# Tuning an antibody Fv against a late transcription coactivator

The target was a late transcription coactivator, or possibly one domain of it. Its binding site was mostly helical, with hydrophobic side chains beside a strongly acidic stretch.

Target sequence: MATENDKIEFSKRVEELAEAQGLSLLTACFEVADEQSVEEDQIHSHIHPVLKEKIRMEAISNRVLRVEQENNLDFLFNQ

Starting Fv: VH: QVQLQQSGAELVRAGSSVKMSCKASGYKKKRILINWVKQRPGQGLEWIGYIYTFNGETSYNEKFKGKTTLTVDRSSSTAYMQLRSLTSEDAAVYFCARLAHASESSKDHGRDSWGQGTTLTVSS VL: DIQMTQTTSSLSASLGDRVTISCRASQDIKKYLNWYQQKPDGTVKLLIYYASNLVSGVPSRFSGSGSGTDYSLTISNLEHEDIATYFCQQNYRAPTTFGGGTKLEIK

The predicted pose of the binder on its target:
């Protein structure tokens, strides 16, 4: 189970990697998960609420997610 | 450990296009960030861009926009690079690679993998 | 774009020597620097990541150092298998860029 500190550290690294490498936040989540040996089904539990909203906004701008949809983003990680 | 197998050498006429492939295997997950790198004879390495096999996301070095198109077949974990309007400047060895991301993290254990390279020769 | 410069394009040394290969960035890259070895057959592998971290399985006679804009790769006790071209790469800001390479030859 991800602690609050685990979420903060994971999410900070995600944003750092995305900016440095020109990755989308979603792609950076997968890359950080691999870096930190986080299983795919546990990625969602490592995402801080602030990052989760940023990913949601990114998905909307990429037309992957409609504005009125739920805050559940698990389908983006379970393809 | 990830292995990247590239398609064979290509001899192609100037002005035409070529499409080469990079197949990922030996991995436990269906998502690989595949980078493409150009190496001309006697020159260094140039990063072309990446494609993410999970969702087809791409990013290109500005120098190669308009020259290259990266695509992926997600079911086979095979990435493709198409080069268009070939000139002698395009003759090179092209690598696909999973590049290690430098970080402060002690958990980053150098997870790079390089394909064997695909040699492109361009004839007039 | 961040320019990576390896001013020495070719280096000749003897077996058992200690050699140092330099790499300079056009701006501070905060130690986000990798070193690669390309053997004469064209195969490429990572040696050092984050300026100084040795990849598992790479001989300990390889080491990296540096910060800011100046970085080096040191090879101690040079062996025949070290005949290769060595590239630095910054992974601090996209697009990732490589140095021009330093070809190491054994006399």
């Amino acid at each position: 189970m991800a602690t609050e500190n685990d979420k903060i550290e994971f999410s900070k690294r995600v944003e750092e990697l995305a900016e440095a490498q020109g990755l989308s936040l979603l792609t950076a989540c997968f890359e950080v998960a691999d870096e930190q040996s986080v299983e795919e089904d546990q990625i969602h539990s490592h995402i801080h609420p602030v990052l989760k909203e940023k990913i949601r906004m990114e998905a909307i701008s990429n037309r992957v997610l409609r504005v009125e949809q739920e805050n559940n983003l698990d389908f983006l990680f379970n393809q | 450990q990830v292995q990247l197998q590239q398609s064979g050498a290509e001899l192609v006429r100037a002005g035409s296009s070529v499409k080469m492939s990079c197949k990922a295997s030996g991995y436990k997950k269906k998502r690989i960030l595949i980078n493409w790198v150009k190496q001309r004879p006697g020159q260094g390495l140039e990063w072309i861009g990446y494609i993410y096999t999970f969702n087809g996301e791409t990013s290109y070095n500005e120098k190669f926009k308009g020259k290259t198109t990266l695509t992926v077949d997600r079911s086979s974990s095979t990435a493709y690079m198409q080069l268009r309007s070939l000139t002698s400047e395009d003759a090179a060895v092209y690598f696909c690679a999973r590049l290690a991301h430098a970080s402060e993290s002690s958990k980053d254990h150098g997870r790079d993998s390089w394909g064997q390279g695909t040699t492109l020769t361009v004839s007039s | 774009d961040i320019q990576m410069t390896q001013t020495t394009s070719s280096l000749s040394a003897s077996l058992g020597d200690r050699v140092t290969i330099s790499c300079r960035a056009s701006q501070d890259i905060k130690k986000y620097l990798n070193w690669y070895q390309q053997k004469p057959d064209g195969t490429v592998k990572l040696l050092i990541y984050y300026a100084s971290n040795l990849v598992s399985g790479v001989p300990s006679r390889f080491s990296g150092s540096g910060s800011g804009t100046d970085y080096s790769l040191t090879i101690s006790n040079l062996e025949h298998e070290d005949i290769a071209t060595y590239f630095c790469q910054q992974n601090y800001r996209a697009p990732t860029t490589f140095g021009g390479g330093t070809k190491l030859e054994i006399k």

Numbering runs sequentially along each chain. Residues marked heavy or light belong to the antibody, and all others to the target. Every structure and binding effect here came from computation, not experiment.

At the start, heavy Y52 and heavy F54 lay against F30, heavy K29, heavy R31 and heavy R98 formed salt bridges with D34, and the light chain held A20 and Q21. Each design was compared with the baseline, meaning the best design up to that point.

## CDR-H2 and the CDR3 loops

The first design combined heavy Y52D with heavy K107N. The tyrosine had rested against T27 and F30, while the lysine had no stable contact. Next to the baseline, this variant was predicted to bind worse. The aspartate only grazed T27, the asparagine brushed E35 and Q36, and heavy K29 lost its salt bridge. Replacing a ring with a short acid beside F30 probably cost hydrophobic contact.

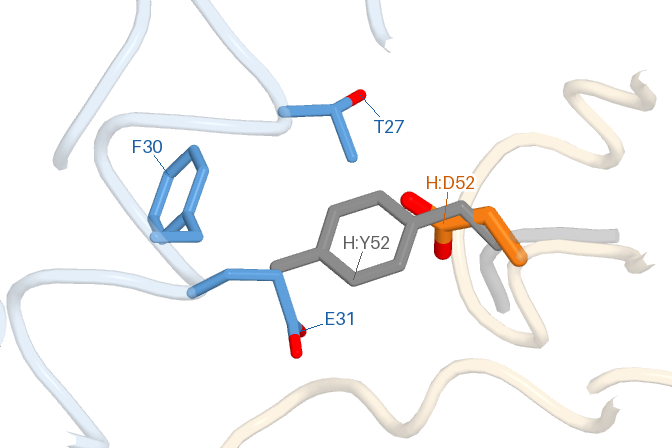
Heavy Y52D near T27, F30 and E31, with the old side chain gray, the new one orange and target residues blue. These views use one predicted model apiece and draw its polar contacts as dashes; only those that persist from model to model count as bonds in the text.

Heavy K107N was then tried alone, replacing the same unengaged lysine. Predicted binding held, and the baseline stayed. The asparagine made a backbone-to-backbone hydrogen bond with E35, which needs no particular side chain. This pointed to heavy Y52D as the cause of the earlier loss.

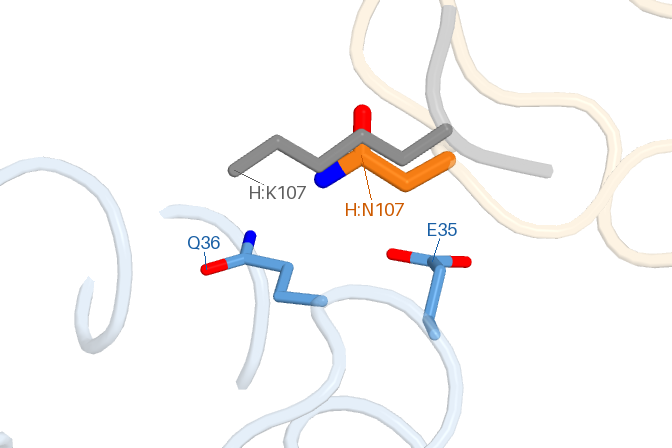
Heavy K107N beside E35 and Q36.

Next came heavy S105T with light Y92F. The serine had no lasting contact, and the tyrosine just brushed A20 and Q21. In the model, the pair appeared neutral and was not kept. The threonine stayed unengaged and the phenylalanine still grazed A20, so these conservative changes seemingly had little to disturb.

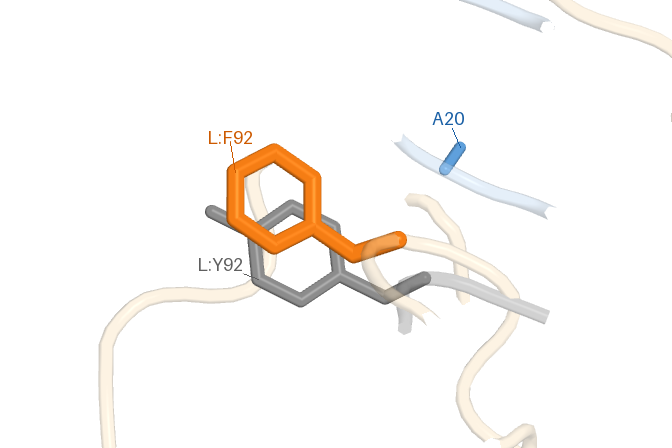
Light Y92F beside A20.

Heavy R111K and light R93Y replaced two arginines, the first without a stable contact and the second only skimming A20. This variant was expected to bind worse than the baseline. No reliable pose emerged, and the sparse earlier contacts did not explain the loss.

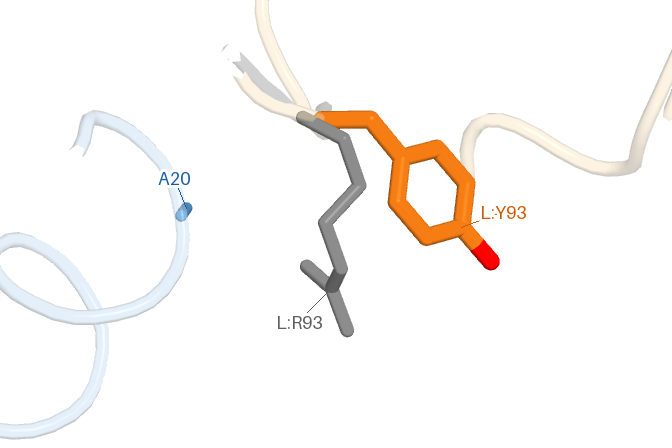
Light R93Y beside A20.

Heavy E57I was paired with heavy R98K. The glutamate had hydrogen-bonded to T27 and to both the backbone and side chain of S24, and the arginine had formed a salt bridge with D34. Predicted binding worsened sharply, and the complex could not be modelled with confidence. Isoleucine cannot make those hydrogen bonds, and lysine offers less reach and fewer donors than arginine, so either could have contributed.

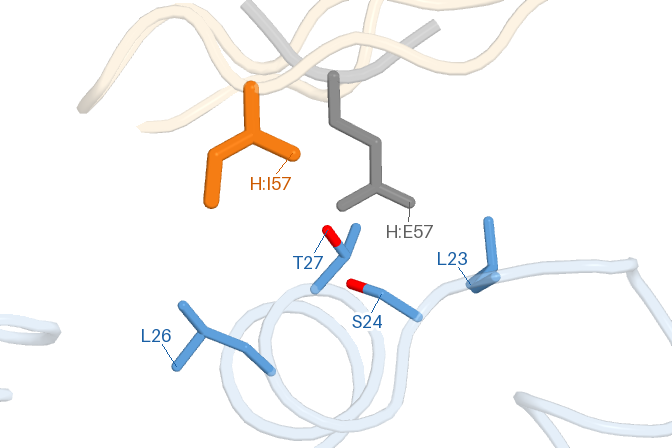
Heavy E57I near L23, S24, L26 and T27.

## The helical face and its acidic end

Heavy A102L enlarged an alanine that had only grazed R13. By the calculation, it appeared to boost binding, and it became the baseline. The leucine made just a glancing contact with E35, too little to explain the gain, though it may have shifted how CDR-H3 sat.

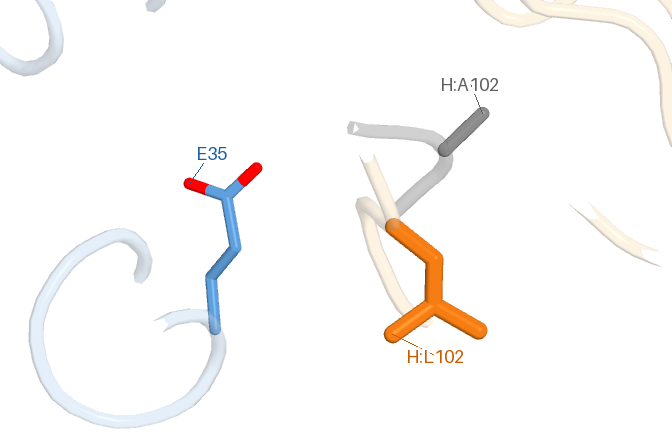
Heavy A102L near E35, with the old binder laid onto the new pose.

The following design carried heavy Y50W and heavy E57Q. The tyrosine had leaned on L23, and the glutamate had hydrogen-bonded to S24 and T27. Relative to the baseline, modelled binding was weaker. Tryptophan still met L23, but glutamine kept only the bond to T27. Losing the hold on S24 was a plausible cause, although the larger ring could not be ruled out.

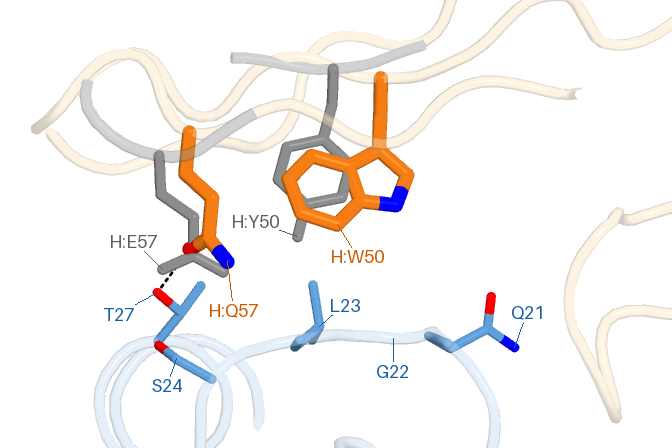
Heavy E57Q and heavy Y50W near Q21, G22, L23, S24 and T27.

Heavy Y52F came with heavy T53I. The tyrosine had covered T27 and F30, and the threonine had no persistent contact. Predicted binding improved, and both were carried forward. Phenylalanine kept the same partners, isoleucine stayed off the target, and heavy F54 now also reached L76 and F77. A less polar loop may have settled better on this hydrophobic patch, but this design could not divide the credit.

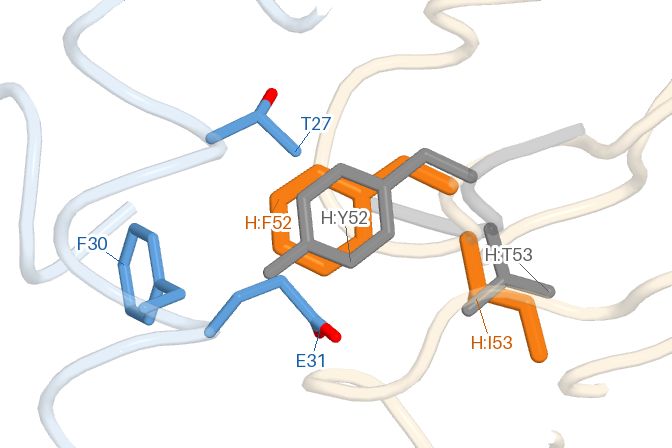
Heavy Y52F and heavy T53I near T27, F30 and E31.

Heavy S106A and heavy D108N both changed CDR-H3. The serine had hydrogen-bonded to the E35 backbone, while the aspartate had no regular partner. In the prediction, the pair appeared to strengthen binding, and it joined the baseline.

The alanine now rested against E35. The asparagine hydrogen-bonded to the side chain and backbone of D34 and made a backbone-to-backbone bond with E35. Heavy S105 and heavy K107 also engaged this stretch, although heavy R111 gave up some contact with D34. Removing a negative charge likely let the loop approach these acids, but neither substitution was tested alone.

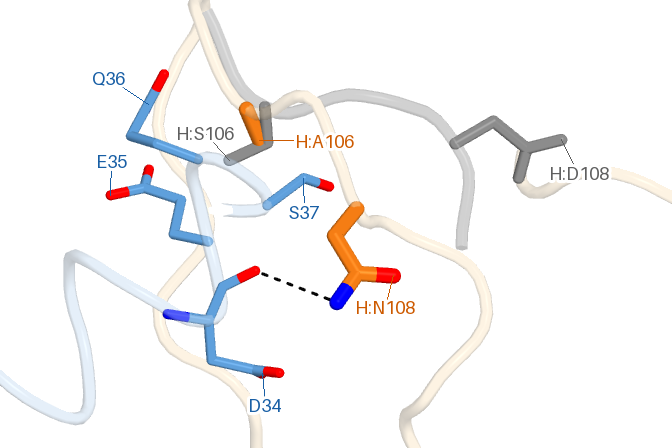
Heavy D108N and heavy S106A near D34, E35, Q36 and S37, with the old binder laid onto the new pose.

## The CDR1 loops

Heavy K28N and light K30S removed two lysines. The first had formed a salt bridge with E39, and the second had no stable contact. The variant was predicted to bind about as well as the baseline and was not kept. The asparagine only brushed E40, and the serine stayed unengaged. The lost bridge was perhaps exposed to water, where ion pairs often add little.

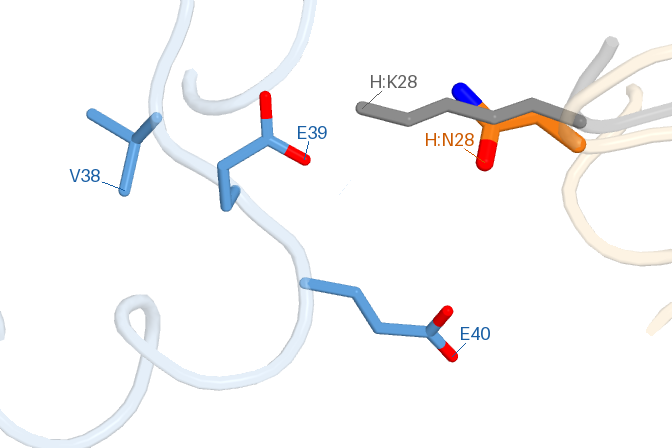
Heavy K28N near V38, E39 and E40.

Light K31N replaced another lysine with no consistent target contact. Computed binding held, leaving the baseline unchanged. The asparagine found no partner either, as suits a position outside the interface.

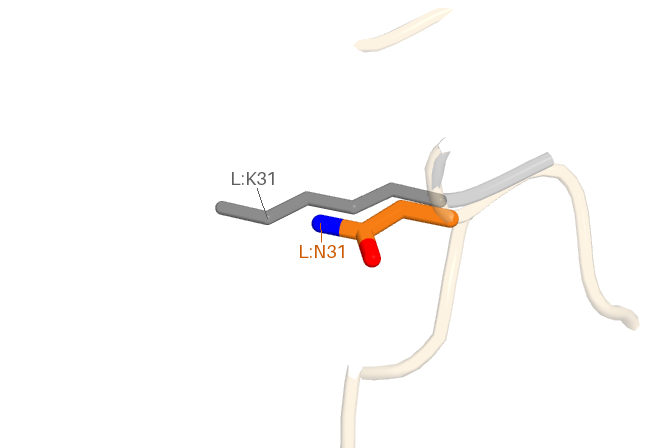
Light K31N, with no target residue close enough to be drawn.

## The heavy chain along S24 to Q36

Heavy F52Y restored the hydroxyl to the ring lying on T27 and F30, with heavy I53 left in place. In the model, it appeared to compromise binding and was dropped. Tyrosine kept T27 but lost F30, and heavy F54 lost F30 too. The hydroxyl probably fitted poorly here, which suggested that heavy Y52F had contributed to the earlier gain.

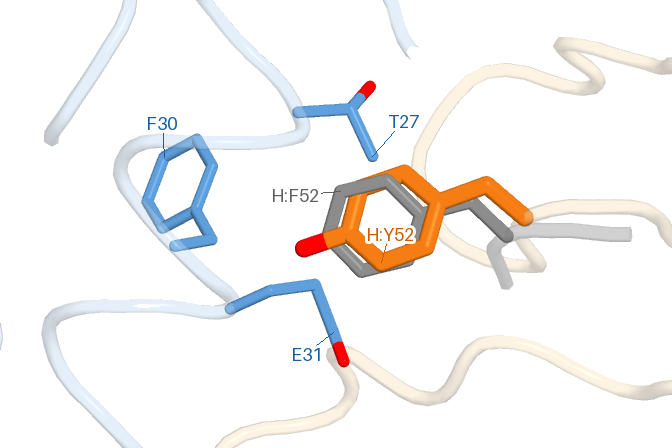
Heavy F52Y near T27, F30 and E31.

Heavy S103G was combined with heavy A106R. The serine had bonded to E35 through both backbone and side chain, and the alanine had sat against the same residue. This variant was expected to bind less well than the baseline. Glycine kept only the backbone bond, arginine found no stable partner, and heavy S105 and heavy K107 lost hydrogen bonds. The missing hydroxyl, added flexibility or extra bulk may have unsettled the loop, despite a charge that suited the acidic surface.

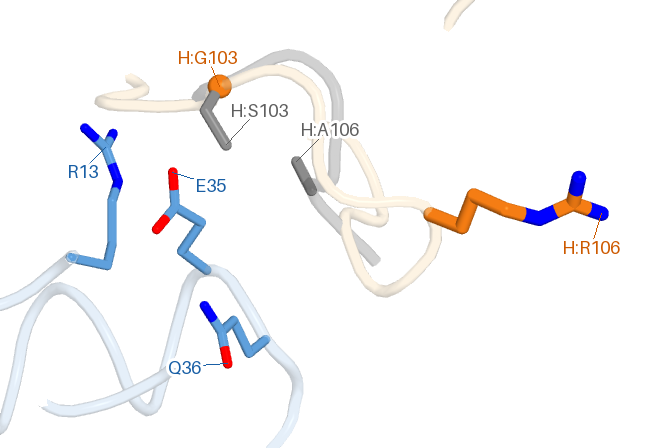
Heavy S103G and heavy A106R near R13, E35 and Q36.

Heavy E57G, made alone, removed the side chain that bonded to S24 and T27. Predicted binding worsened. Glycine made no lasting contact, which supported the idea that the glutamate's hydrogen bonds mattered, in line with the isoleucine and glutamine designs.

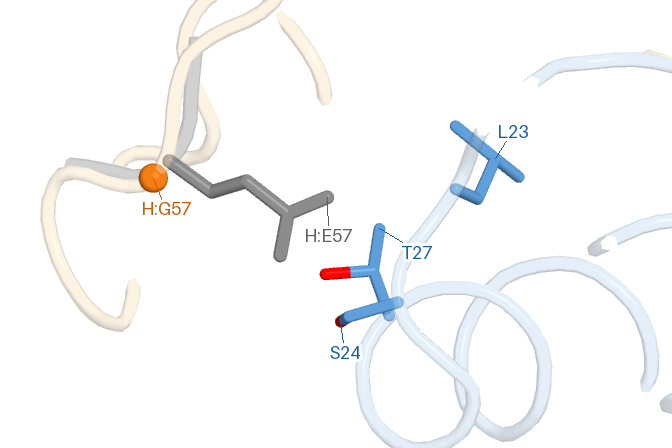
Heavy E57G near L23, S24 and T27.

Heavy S103D and heavy S105N replaced serines that had hydrogen-bonded to E35 and Q36, respectively. By the calculation, the pair appeared to weaken binding. The aspartate gained a salt bridge with R13 but put its negative charge close to E35, and the asparagine only grazed Q36. Repulsion and the lost serine bonds probably outweighed the new bridge.

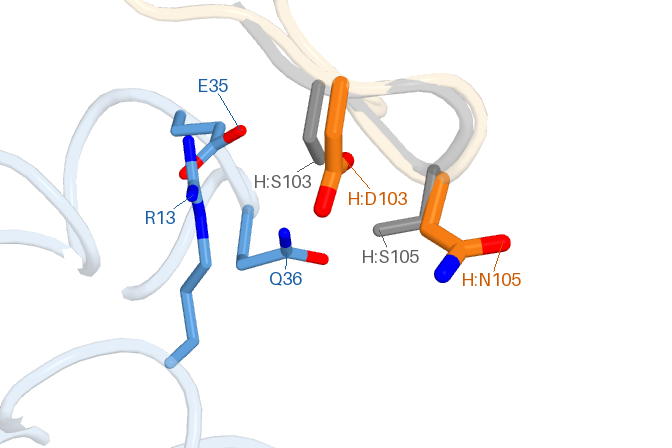
Heavy S103D and heavy S105N near R13, E35 and Q36.

Heavy H101I was tried with heavy R111S. The histidine had nestled against L17 and Q21 and hydrogen-bonded to E31, while the arginine by now formed a salt bridge with D34. Compared with the baseline, the variant was predicted to bind far worse. It gave no trustworthy pose. Both substitutions removed polar links to target acids, so either or both could have been responsible.

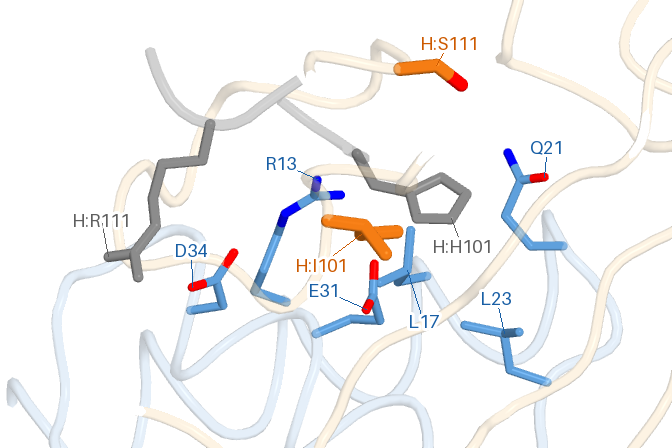
Heavy H101I and heavy R111S near R13, L17, Q21, L23, E31 and D34, with the variant laid onto the earlier design's pose.

## The complete interface

The best design carried heavy Y52F, T53I, A102L, S106A and D108N. It was predicted to bind far better than the start, with a confidently modelled interface.

Final Fv: VH: QVQLQQSGAELVRAGSSVKMSCKASGYKKKRILINWVKQRPGQGLEWIGYIFIFNGETSYNEKFKGKTTLTVDRSSSTAYMQLRSLTSEDAAVYFCARLAHLSESAKNHGRDSWGQGTTLTVSS VL: DIQMTQTTSSLSASLGDRVTISCRASQDIKKYLNWYQQKPDGTVKLLIYYASNLVSGVPSRFSGSGSGTDYSLTISNLEHEDIATYFCQQNYRAPTTFGGGTKLEIK

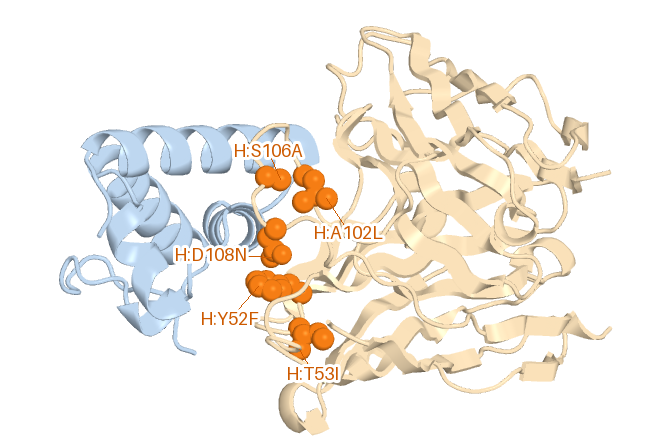
The final complex, with the target pale blue, the binder pale orange and side chains that differ from the start as orange spheres.

The predictions favored hydrophobic rings over F30, with phenylalanine at heavy 52 beside heavy F54, and glutamate at heavy 57 to bond with S24 and T27. Heavy H101 met E31, heavy R98 and heavy R111 paired with D34, and light residues 91 to 94 held A20 and Q21 largely through their backbones. The side chains tested among these last anchors were changed only in pairs, so their individual worth remained uncertain.

Along D34 to Q36, the models preferred compact, uncharged residues: serine at heavy 103 and 105, alanine at heavy 106 and asparagine at heavy 108. Leucine also beat alanine at heavy 102, while the tested CDR1 lysines were replaceable. The predictions argued against a hydroxyl or acid at heavy 52, against giving up heavy E57, and, more tentatively, against negative charge beside E35 or bulk at heavy 106.